The target was the phosphatase NudJ, a member of the Nudix hydrolase family. The site spanned helix, strand and loop segments, with hydrophobic side chains lying among several acidic ones.

Target sequence: MVWSPRAVVAAIIPQDDKFLFVEEEIDGRAVLNQPAGHIEKGESIFGAVLRETLEETGWEVELENFIGIYVLNTPDPETVYHRYCFSARALRQTGRTLDSDISAIHWLSHTQLLNGELPLRSDLVRLCLEDYLAGRRLPLDTIRHHKI

Starting nanobody: QVQLVESGGGLVQAGGSLRLSCAASGRTSSIKITGWYRQAPGKQRELVAAIKSDGRTKYGDFVKGRFTISRGNAKNTVYLQMNSLSVEDTAVYYCAATDLLIRLASVNNDHLMDYWGQGTQVTVSS

This is the structural model for those sequences.
């Protein structure tokens, strides 16, 4: 069996000094995350983040910047996440039915996120947002998709 | 899934005008941005103009108001009207498109465009 990291995408979506978060259930507990998920076979990284955002929040968004790759080494040595984080502009709420694992969406300020009752899915949720707030912006073409 | 075919290239005298057409076929409803790029011999391919599905446009700096990108009534065709042509505009002109929702400023670099036409030659004589 060949080991590989889990490649995931996430989106920071600002509106009026708040950010779009999802409430998801993990092992019977509610946690907050950015819209996020695994990159599927045959899918571009850009396509994955647009798809996950629509599925988890019902929002159609426009990608603006790449923020960075955040690596999470979990206590299980077999599980390492490579999280590609993007910023995106909210275009419209489509009204679609959300994924069953998503119990709610929330528009929260940075302060509300930190002071809220729900725990964050991981430290990466806070770290990528704080890098964004500090001005981290990379062009989308930092990531190059090449086809053989 | 999407095919792009350019037409309207040819030979034109300096100061003249030419209109290029890009006809899209296949799953064209998914297209978010269509653009024109050009490549002269020995030079890198560069953005000429792009148009987003919502009508917003972007032009390369060298255009200086001489070219206009527009969408036809059927919405499967994108035009590039080129006026006041000079010898420096001689190049192969390519139509390109993407179905990604990305901001228009990002298409300066052609690496984000998923679909490409075969190109049409524009030659401007002095």
């Amino acid at each position: 069996m060949v080991w590989s990291p889990r490649a995931v995408v996430a989106a920071i979506i600002p509106q009026d000094d708040k950010f779009l978060f999802v409430e998801e259930e993990i092992d019977g507990r509610a946690v907050l995350n950015q819209p996020a998920g695994h990159i599927e076979k045959g899918e571009s990284i850009f396509g994955a983040v647009l798809r996950e955002t629509l599925e988890e929040t019902g929002w159609e968004v426009e990608l603006e910047n790449f923020i960075g790759i955040y690596v999470l080494n979990t206590p299980d040595p077999e599980t390492v996440y490579h999280r590609y984080c993007f910023s995106a502009r909210a275009l419209r709420q489509t009204g679609r039915t959300l994924d069953s694992d998503i119990s709610a969406i929330h528009w929260l300020s940075h302060t509300q996120l930190l002071n809220g009752e729900l725990p964050l899915r991981s430290d990466l949720v806070r770290l990528c947002l704080e890098d964004y707030l500090a001005g981290r912006r990379l062009p989308l073409d930092t990531i190059r998709h090449h086809k053989i | 899934q999407v095919q792009l075919v350019e037409s309207g290239g040819g030979l034109v005298q300096a100061g003249g005008s030419l209109r290029l057409s890009c006809a899209a076929s296949g799953r064209t409803s998914s297209i978010k941005i269509t653009g024109w790029y050009r490549q002269a011999p020995g030079k890198q391919r560069e953005l000429v103009a792009a148009i987003k599905s919502d009508g917003r446009t972007k032009y390369g700096d060298f255009v200086k108001g001489r070219f206009t990108i527009s969408r036809g009534n059927a919405k499967n065709t994108v035009y590039l009207q080129m006026n006041s042509l000079s010898v420096e505009d001689t190049a192969v002109y390519y139509c390109a498109a993407t179905d990604l929702l990305i901001r228009l400023a990002s298409v300066n670099n052609d690496h984000l465009m998923d679909y490409w036409g075969q190109g049409t030659q524009v030659t401007v004589s002095s």

The nanobody's CDR3 lay against target F46, L50, L63, L91 and L140, with polar contacts to target D141 and R144, while CDR2 reached target E62. Numbering is sequential along each chain rather than by an antibody scheme, and all substitutions were in the binder. Every structure and binding outcome here was computed by prediction, not measured.

## Mutant 1: positions 101 and 106

The substitutions were L to K at position 101 and S to K at position 106. L101 rested against target L50, E60 and L91 and shared a backbone hydrogen bond with target L63; S106 grazed target E64 and L140. The predicted verdict for binding was a large impairment relative to the start. No reliable pose emerged, but putting a charge among leucines was plausibly costly.

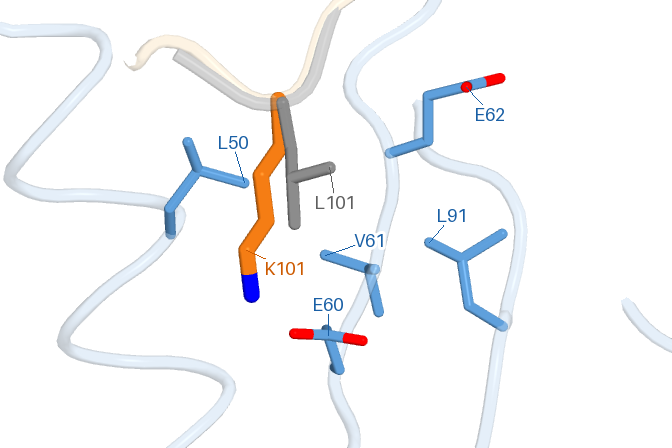
L to K at position 101, overlaid on the earlier pose, with the old side chain gray, the new one orange and target residues including L50, E60 and L91 blue. In every panel, a dashed line is a polar contact in that particular model; the text counts only contacts that most of the models share.

## Mutant 2: positions 56, 101 and 102

This combined R to W at position 56, L to I at position 101 and I to F at position 102. R56 formed a salt bridge with target E62, L101 lay against target L50 and L91, and I102 touched target L63 and L140. Predicted binding came out far weaker than for the running best. The binder could not be placed confidently, and either the lost charge or the reshaped hydrophobic pair could have been responsible.

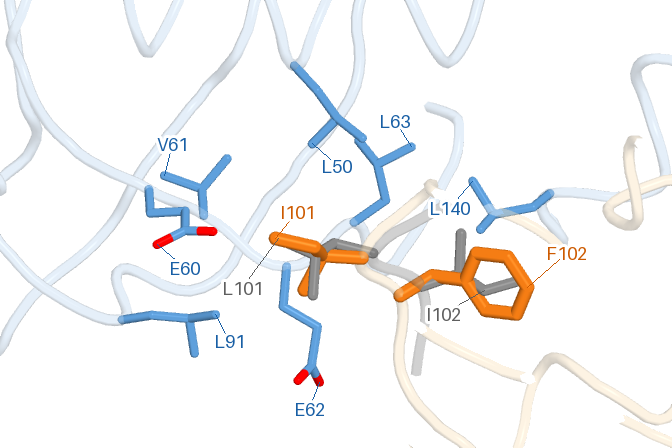
L to I at position 101 and I to F at position 102, near target L50, L63, L91 and L140.

## Mutant 3: positions 111 and 112

Here the changes were H to W at position 111 and L to Y at position 112. H111 leaned on and hydrogen-bonded to target R144, and L112 contacted target F46 and L140. So here was the deal: this variant was predicted to bind worse. Its pose was uncertain, though the larger rings may have crowded the interface.

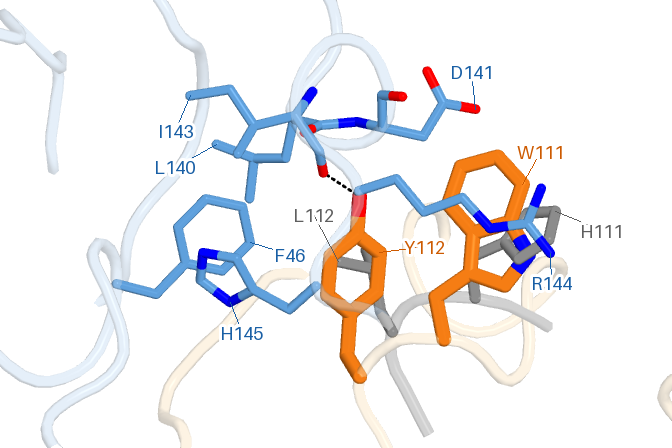
H to W at position 111 and L to Y at position 112, beside target F46, L140 and R144.

## Mutant 4: positions 103, 109 and 112

This mutant carried R to K at position 103, N to S at position 109 and L to K at position 112. R103 paired backbones with target L63 and touched target E64, N109 hydrogen-bonded to target D141, and L112 covered target F46 and L140. The complex was expected to form far less readily. With no dependable pose, a charged lysine facing hydrophobic residues was only a likely suspect.

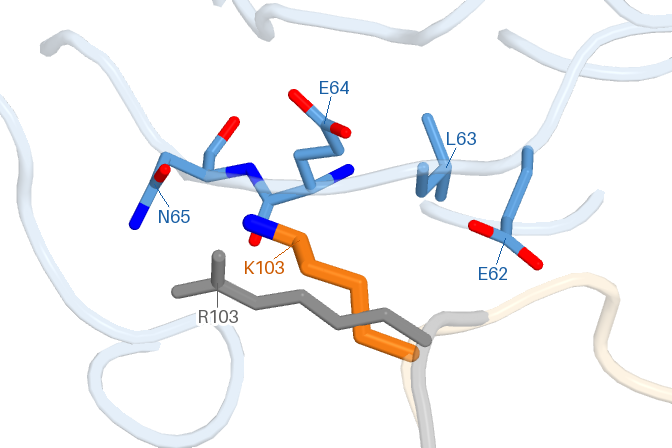
R to K at position 103, overlaid on the earlier pose beside target E62, L63, E64 and N65.

## Mutant 5: positions 103 and 106

R to K at position 103 was paired with S to N at position 106. R103 ran alongside target L63 and E64, while S106 only brushed target E64 and L140. The modelled complex seemed about as tightly bound, so the start remained the running best.

K103 kept the backbone bond and touched target E62 and E64. N106 hydrogen-bonded to the backbone of target E64 and settled against target L140, extra contacts that brought no evident gain.

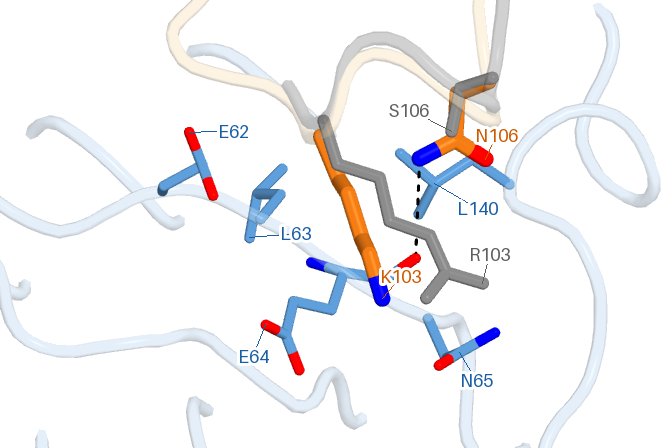
R to K at position 103 and S to N at position 106, with target E62, L63, E64 and L140.

## Mutant 6: positions 109 and 112

The substitutions were N to K at position 109, which touched target D141, and L to N at position 112, which touched target F46 and L140. The prediction placed this pair far below the running best and gave no trustworthy pose. Lysine might seem a natural partner for aspartate, but any benefit may have been outweighed by losing leucine's hydrophobic surface.

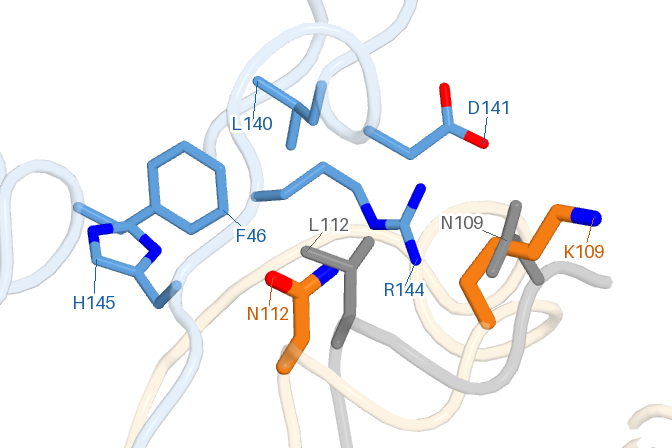
N to K at position 109 and L to N at position 112, near target F46, L140 and D141.

## Mutant 7: positions 52 and 103

This joined K to H at position 52 with R to K at position 103. K52 made a salt bridge to target E62, and R103 contacted target L63 and E64. The computed verdict was improvement, and both substitutions were carried forward.

H52 hardly reached target E62, while K103 lay against target E62 and E64 and retained its backbone bond. The salt bridge from position 52 therefore looked dispensable, although the contacts did not clearly explain the gain.

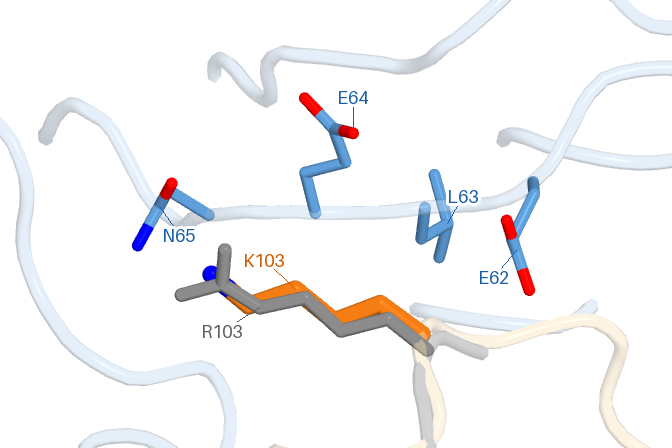
R to K at position 103, alongside target E62, L63, E64 and N65.

## Mutant 8: positions 101 and 103

Next came L to D at position 101 and K to N at position 103. L101 nestled against target L50, E60, V61, E62 and L91, and K103 against target E62 and E64; both bonded to the backbone of target L63. Modelled binding came out far weaker than for the running best, without a credible pose. Adding an acid and removing a positive charge probably suited these glutamates poorly, besides sacrificing hydrophobic contact.

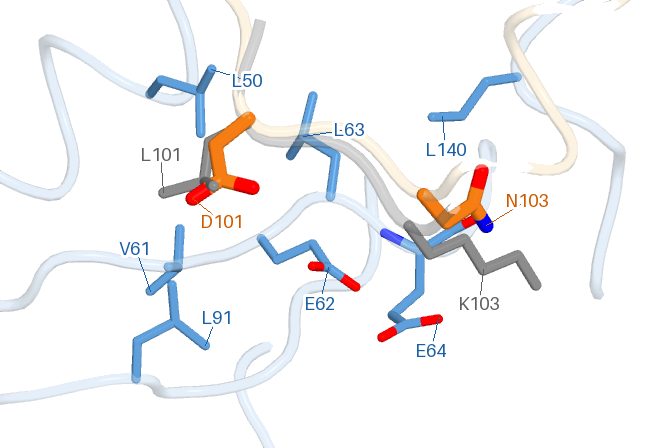
L to D at position 101 and K to N at position 103, with target L50, E62, E64 and L91.

## Mutant 9: positions 52 and 111

The changes were H to F at position 52 and H to Y at position 111. H52 skimmed target E62, and H111 hydrogen-bonded to target R144. The deal with this variant was that predicted binding stayed about the same, and it was not kept.

Y111 preserved both the packing and the hydrogen bond with target R144, suggesting that tyrosine could stand in for histidine. F52 had no lasting contact, and binder L101 lost touch with target L91.

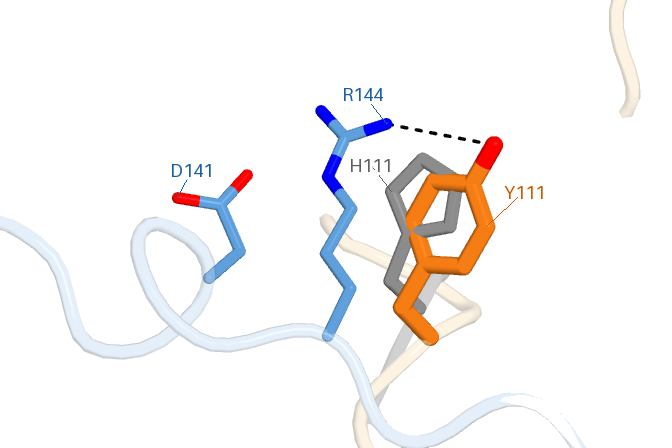
H to Y at position 111, beside target D141 and R144.

## Mutant 10: positions 100, 101 and 106

This combined L to Y at position 100, L to I at position 101 and S to G at position 106. L100 rested on target F46, L101 on the patch around target L50 and L91, and S106 lightly met target E64 and L140. The complex was predicted to form far less readily, and its geometry was unresolved. Isoleucine branches closer to the backbone than leucine and may have fitted poorly, but tyrosine's bulk or glycine's flexibility could also have mattered.

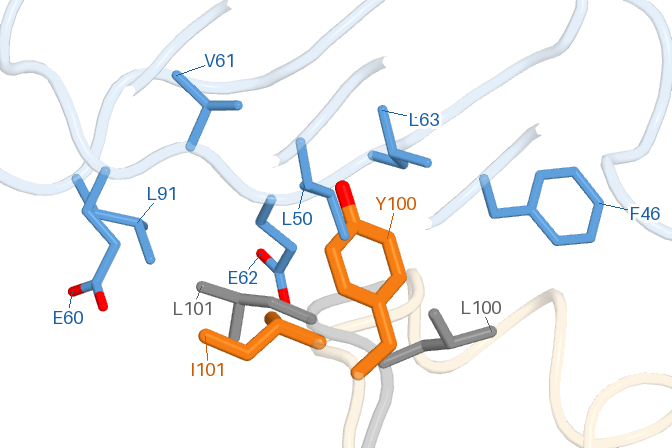
L to Y at position 100 and L to I at position 101, overlaid on the earlier pose near target F46, L50 and L91.

## Mutant 11: positions 109 and 111

N to S at position 109 accompanied H to N at position 111. The old residues touched and hydrogen-bonded to target D141 and R144, respectively. The modelled complex seemed more tightly bound, making this the running best.

S109 stayed against target D141 without the hydrogen bond. N111 contacted target R144 and H145 and hydrogen-bonded to the latter's backbone. Smaller polar side chains may have fitted this loop more comfortably, though neither substitution was tested alone.

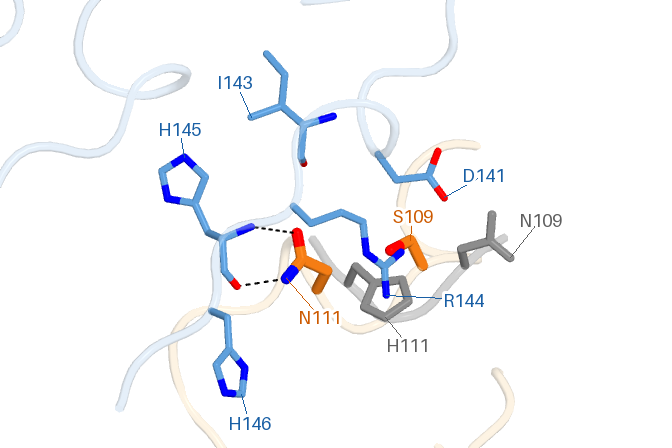
N to S at position 109 and H to N at position 111, with target D141, R144 and H145.

## Mutant 12: positions 57 and 99

The substitutions were T to I at position 57 and D to E at position 99, where neither original residue consistently touched the target. The prediction placed the mutant roughly level with the running best, which was retained. The new residues made no steady contact either, which probably explained the small effect.

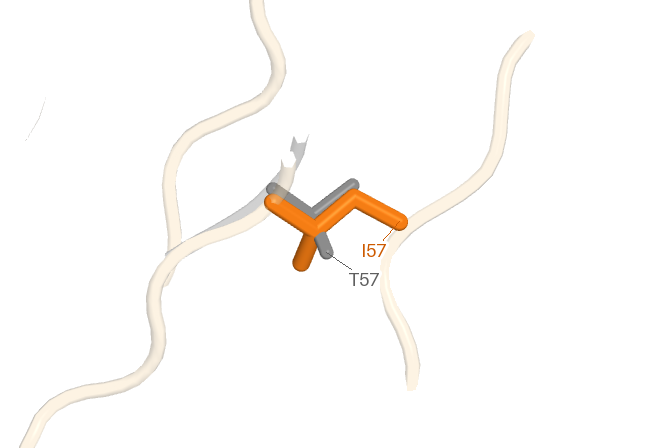
T to I at position 57, with no target residue close enough to draw.

## Mutant 13: positions 101 and 102

This paired L to F at position 101 with I to F at position 102. L101 sat against target L50, E60 and L91, and I102 against target L63 and L140. The predicted verdict was severe impairment. No convincing pose was found; hydrophobicity alone was apparently insufficient, perhaps because the rings disturbed the close backbone pairing with target L63.

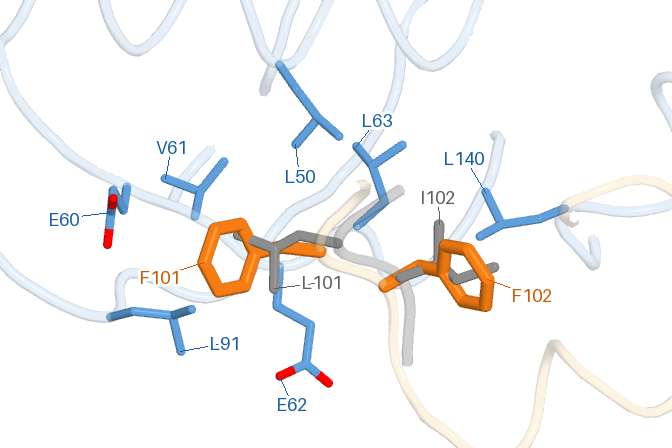
L to F at position 101 and I to F at position 102, among target L50, L63, L91 and L140.

## Mutant 14: positions 56 and 109

Here R to L at position 56 came with S to M at position 109. R56 bridged to target E62 while lying near the like-charged target R89, and S109 touched target D141. Computed binding came out weaker than for the running best.

L56 made no persistent contact, whereas M109 still met target D141. The missing salt bridge was the likelier cause, though methionine could have contributed.

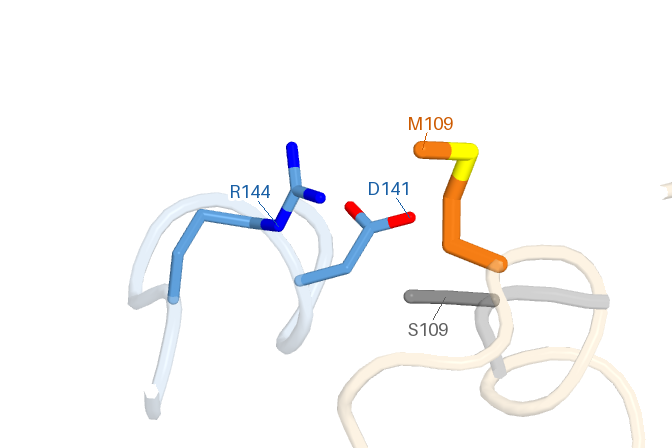
S to M at position 109, near target D141 and R144.

## Mutant 15: positions 52, 58 and 105

This mutant had H to A at position 52, K to L at position 58 and A to E at position 105. H52 grazed target E62, and the other two had no regular target partner. Here was the deal: it was predicted to bind better, and all three substitutions were kept.

None of the new residues steadily touched the target, so contacts did not explain the gain. An indirect effect on loop shape was one possibility.

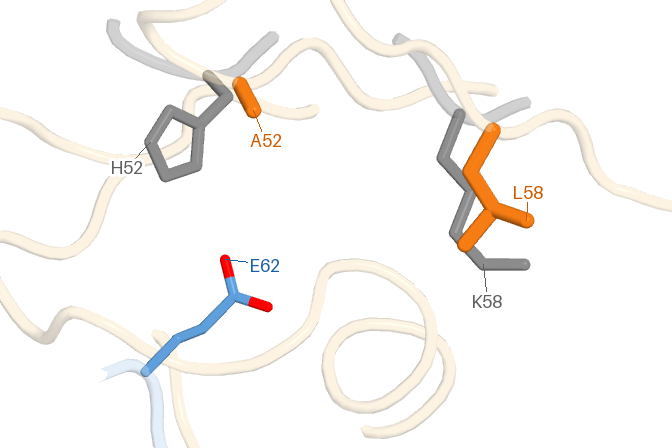
H to A at position 52 and K to L at position 58, with target E62.

## Mutant 16: positions 56, 102 and 109

The changes were R to I at position 56, I to Y at position 102 and S to Y at position 109. R56 paired with target E62, I102 touched target L63 and L140, and S109 by now hydrogen-bonded to target D141. The complex was expected to form less readily.

I56 lost the salt bridge, and Y109 touched target P139 and D141 without a hydrogen bond. Y102 added target F46 to its position's contacts. Binder L100 gained target G47 and L50, binder L112 gained target L140, and binder L101 lost target L50. The added packing apparently did not make up for the losses.

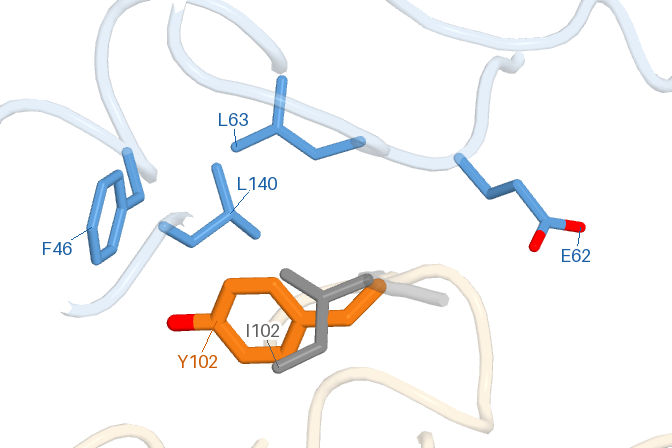
I to Y at position 102, beside target F46, E62, L63 and L140.

## The overall best and what the predictions favored

Mutant 15 was the overall best, predicted to bind far better than the start, with moderate confidence in its modelled interface. It carried A52, L58, K103, E105, S109 and N111.

Final sequence: QVQLVESGGGLVQAGGSLRLSCAASGRTSSIKITGWYRQAPGKQRELVAAIASDGRTLYGDFVKGRFTISRGNAKNTVYLQMNSLSVEDTAVYYCAATDLLIKLESVNSDNLMDYWGQGTQVTVSS

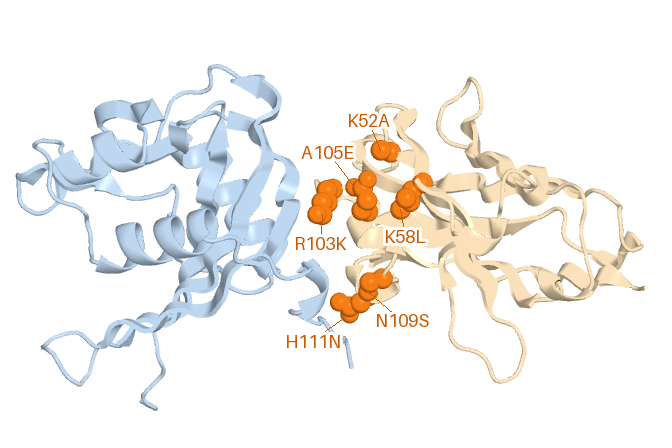
The final complex, with the target pale blue, the binder pale orange and side chains that differ from the start as orange spheres.

The predictions favored an aliphatic core in CDR3: L100 and L112 on target F46, L101 against target L50 and L91, and I102 against target L63 and L140. The backbones of binder L101 and K103 hydrogen-bonded to target L63. Around that core, they favored positive side chains at 56 and 103, facing target E62 and E64, and small polar ones at 109 and 111, facing target D141 and R144. Position 52 needed no salt bridge.

Every mutant that replaced binder R56, L100, L101, I102 or L112 had weaker predicted binding, though always with other substitutions present, so individual blame remained an inference. On that evidence, the predictions favored keeping the R56 salt bridge and avoiding charged, polar or aromatic replacements in the aliphatic core, with even isoleucine suspect at position 101.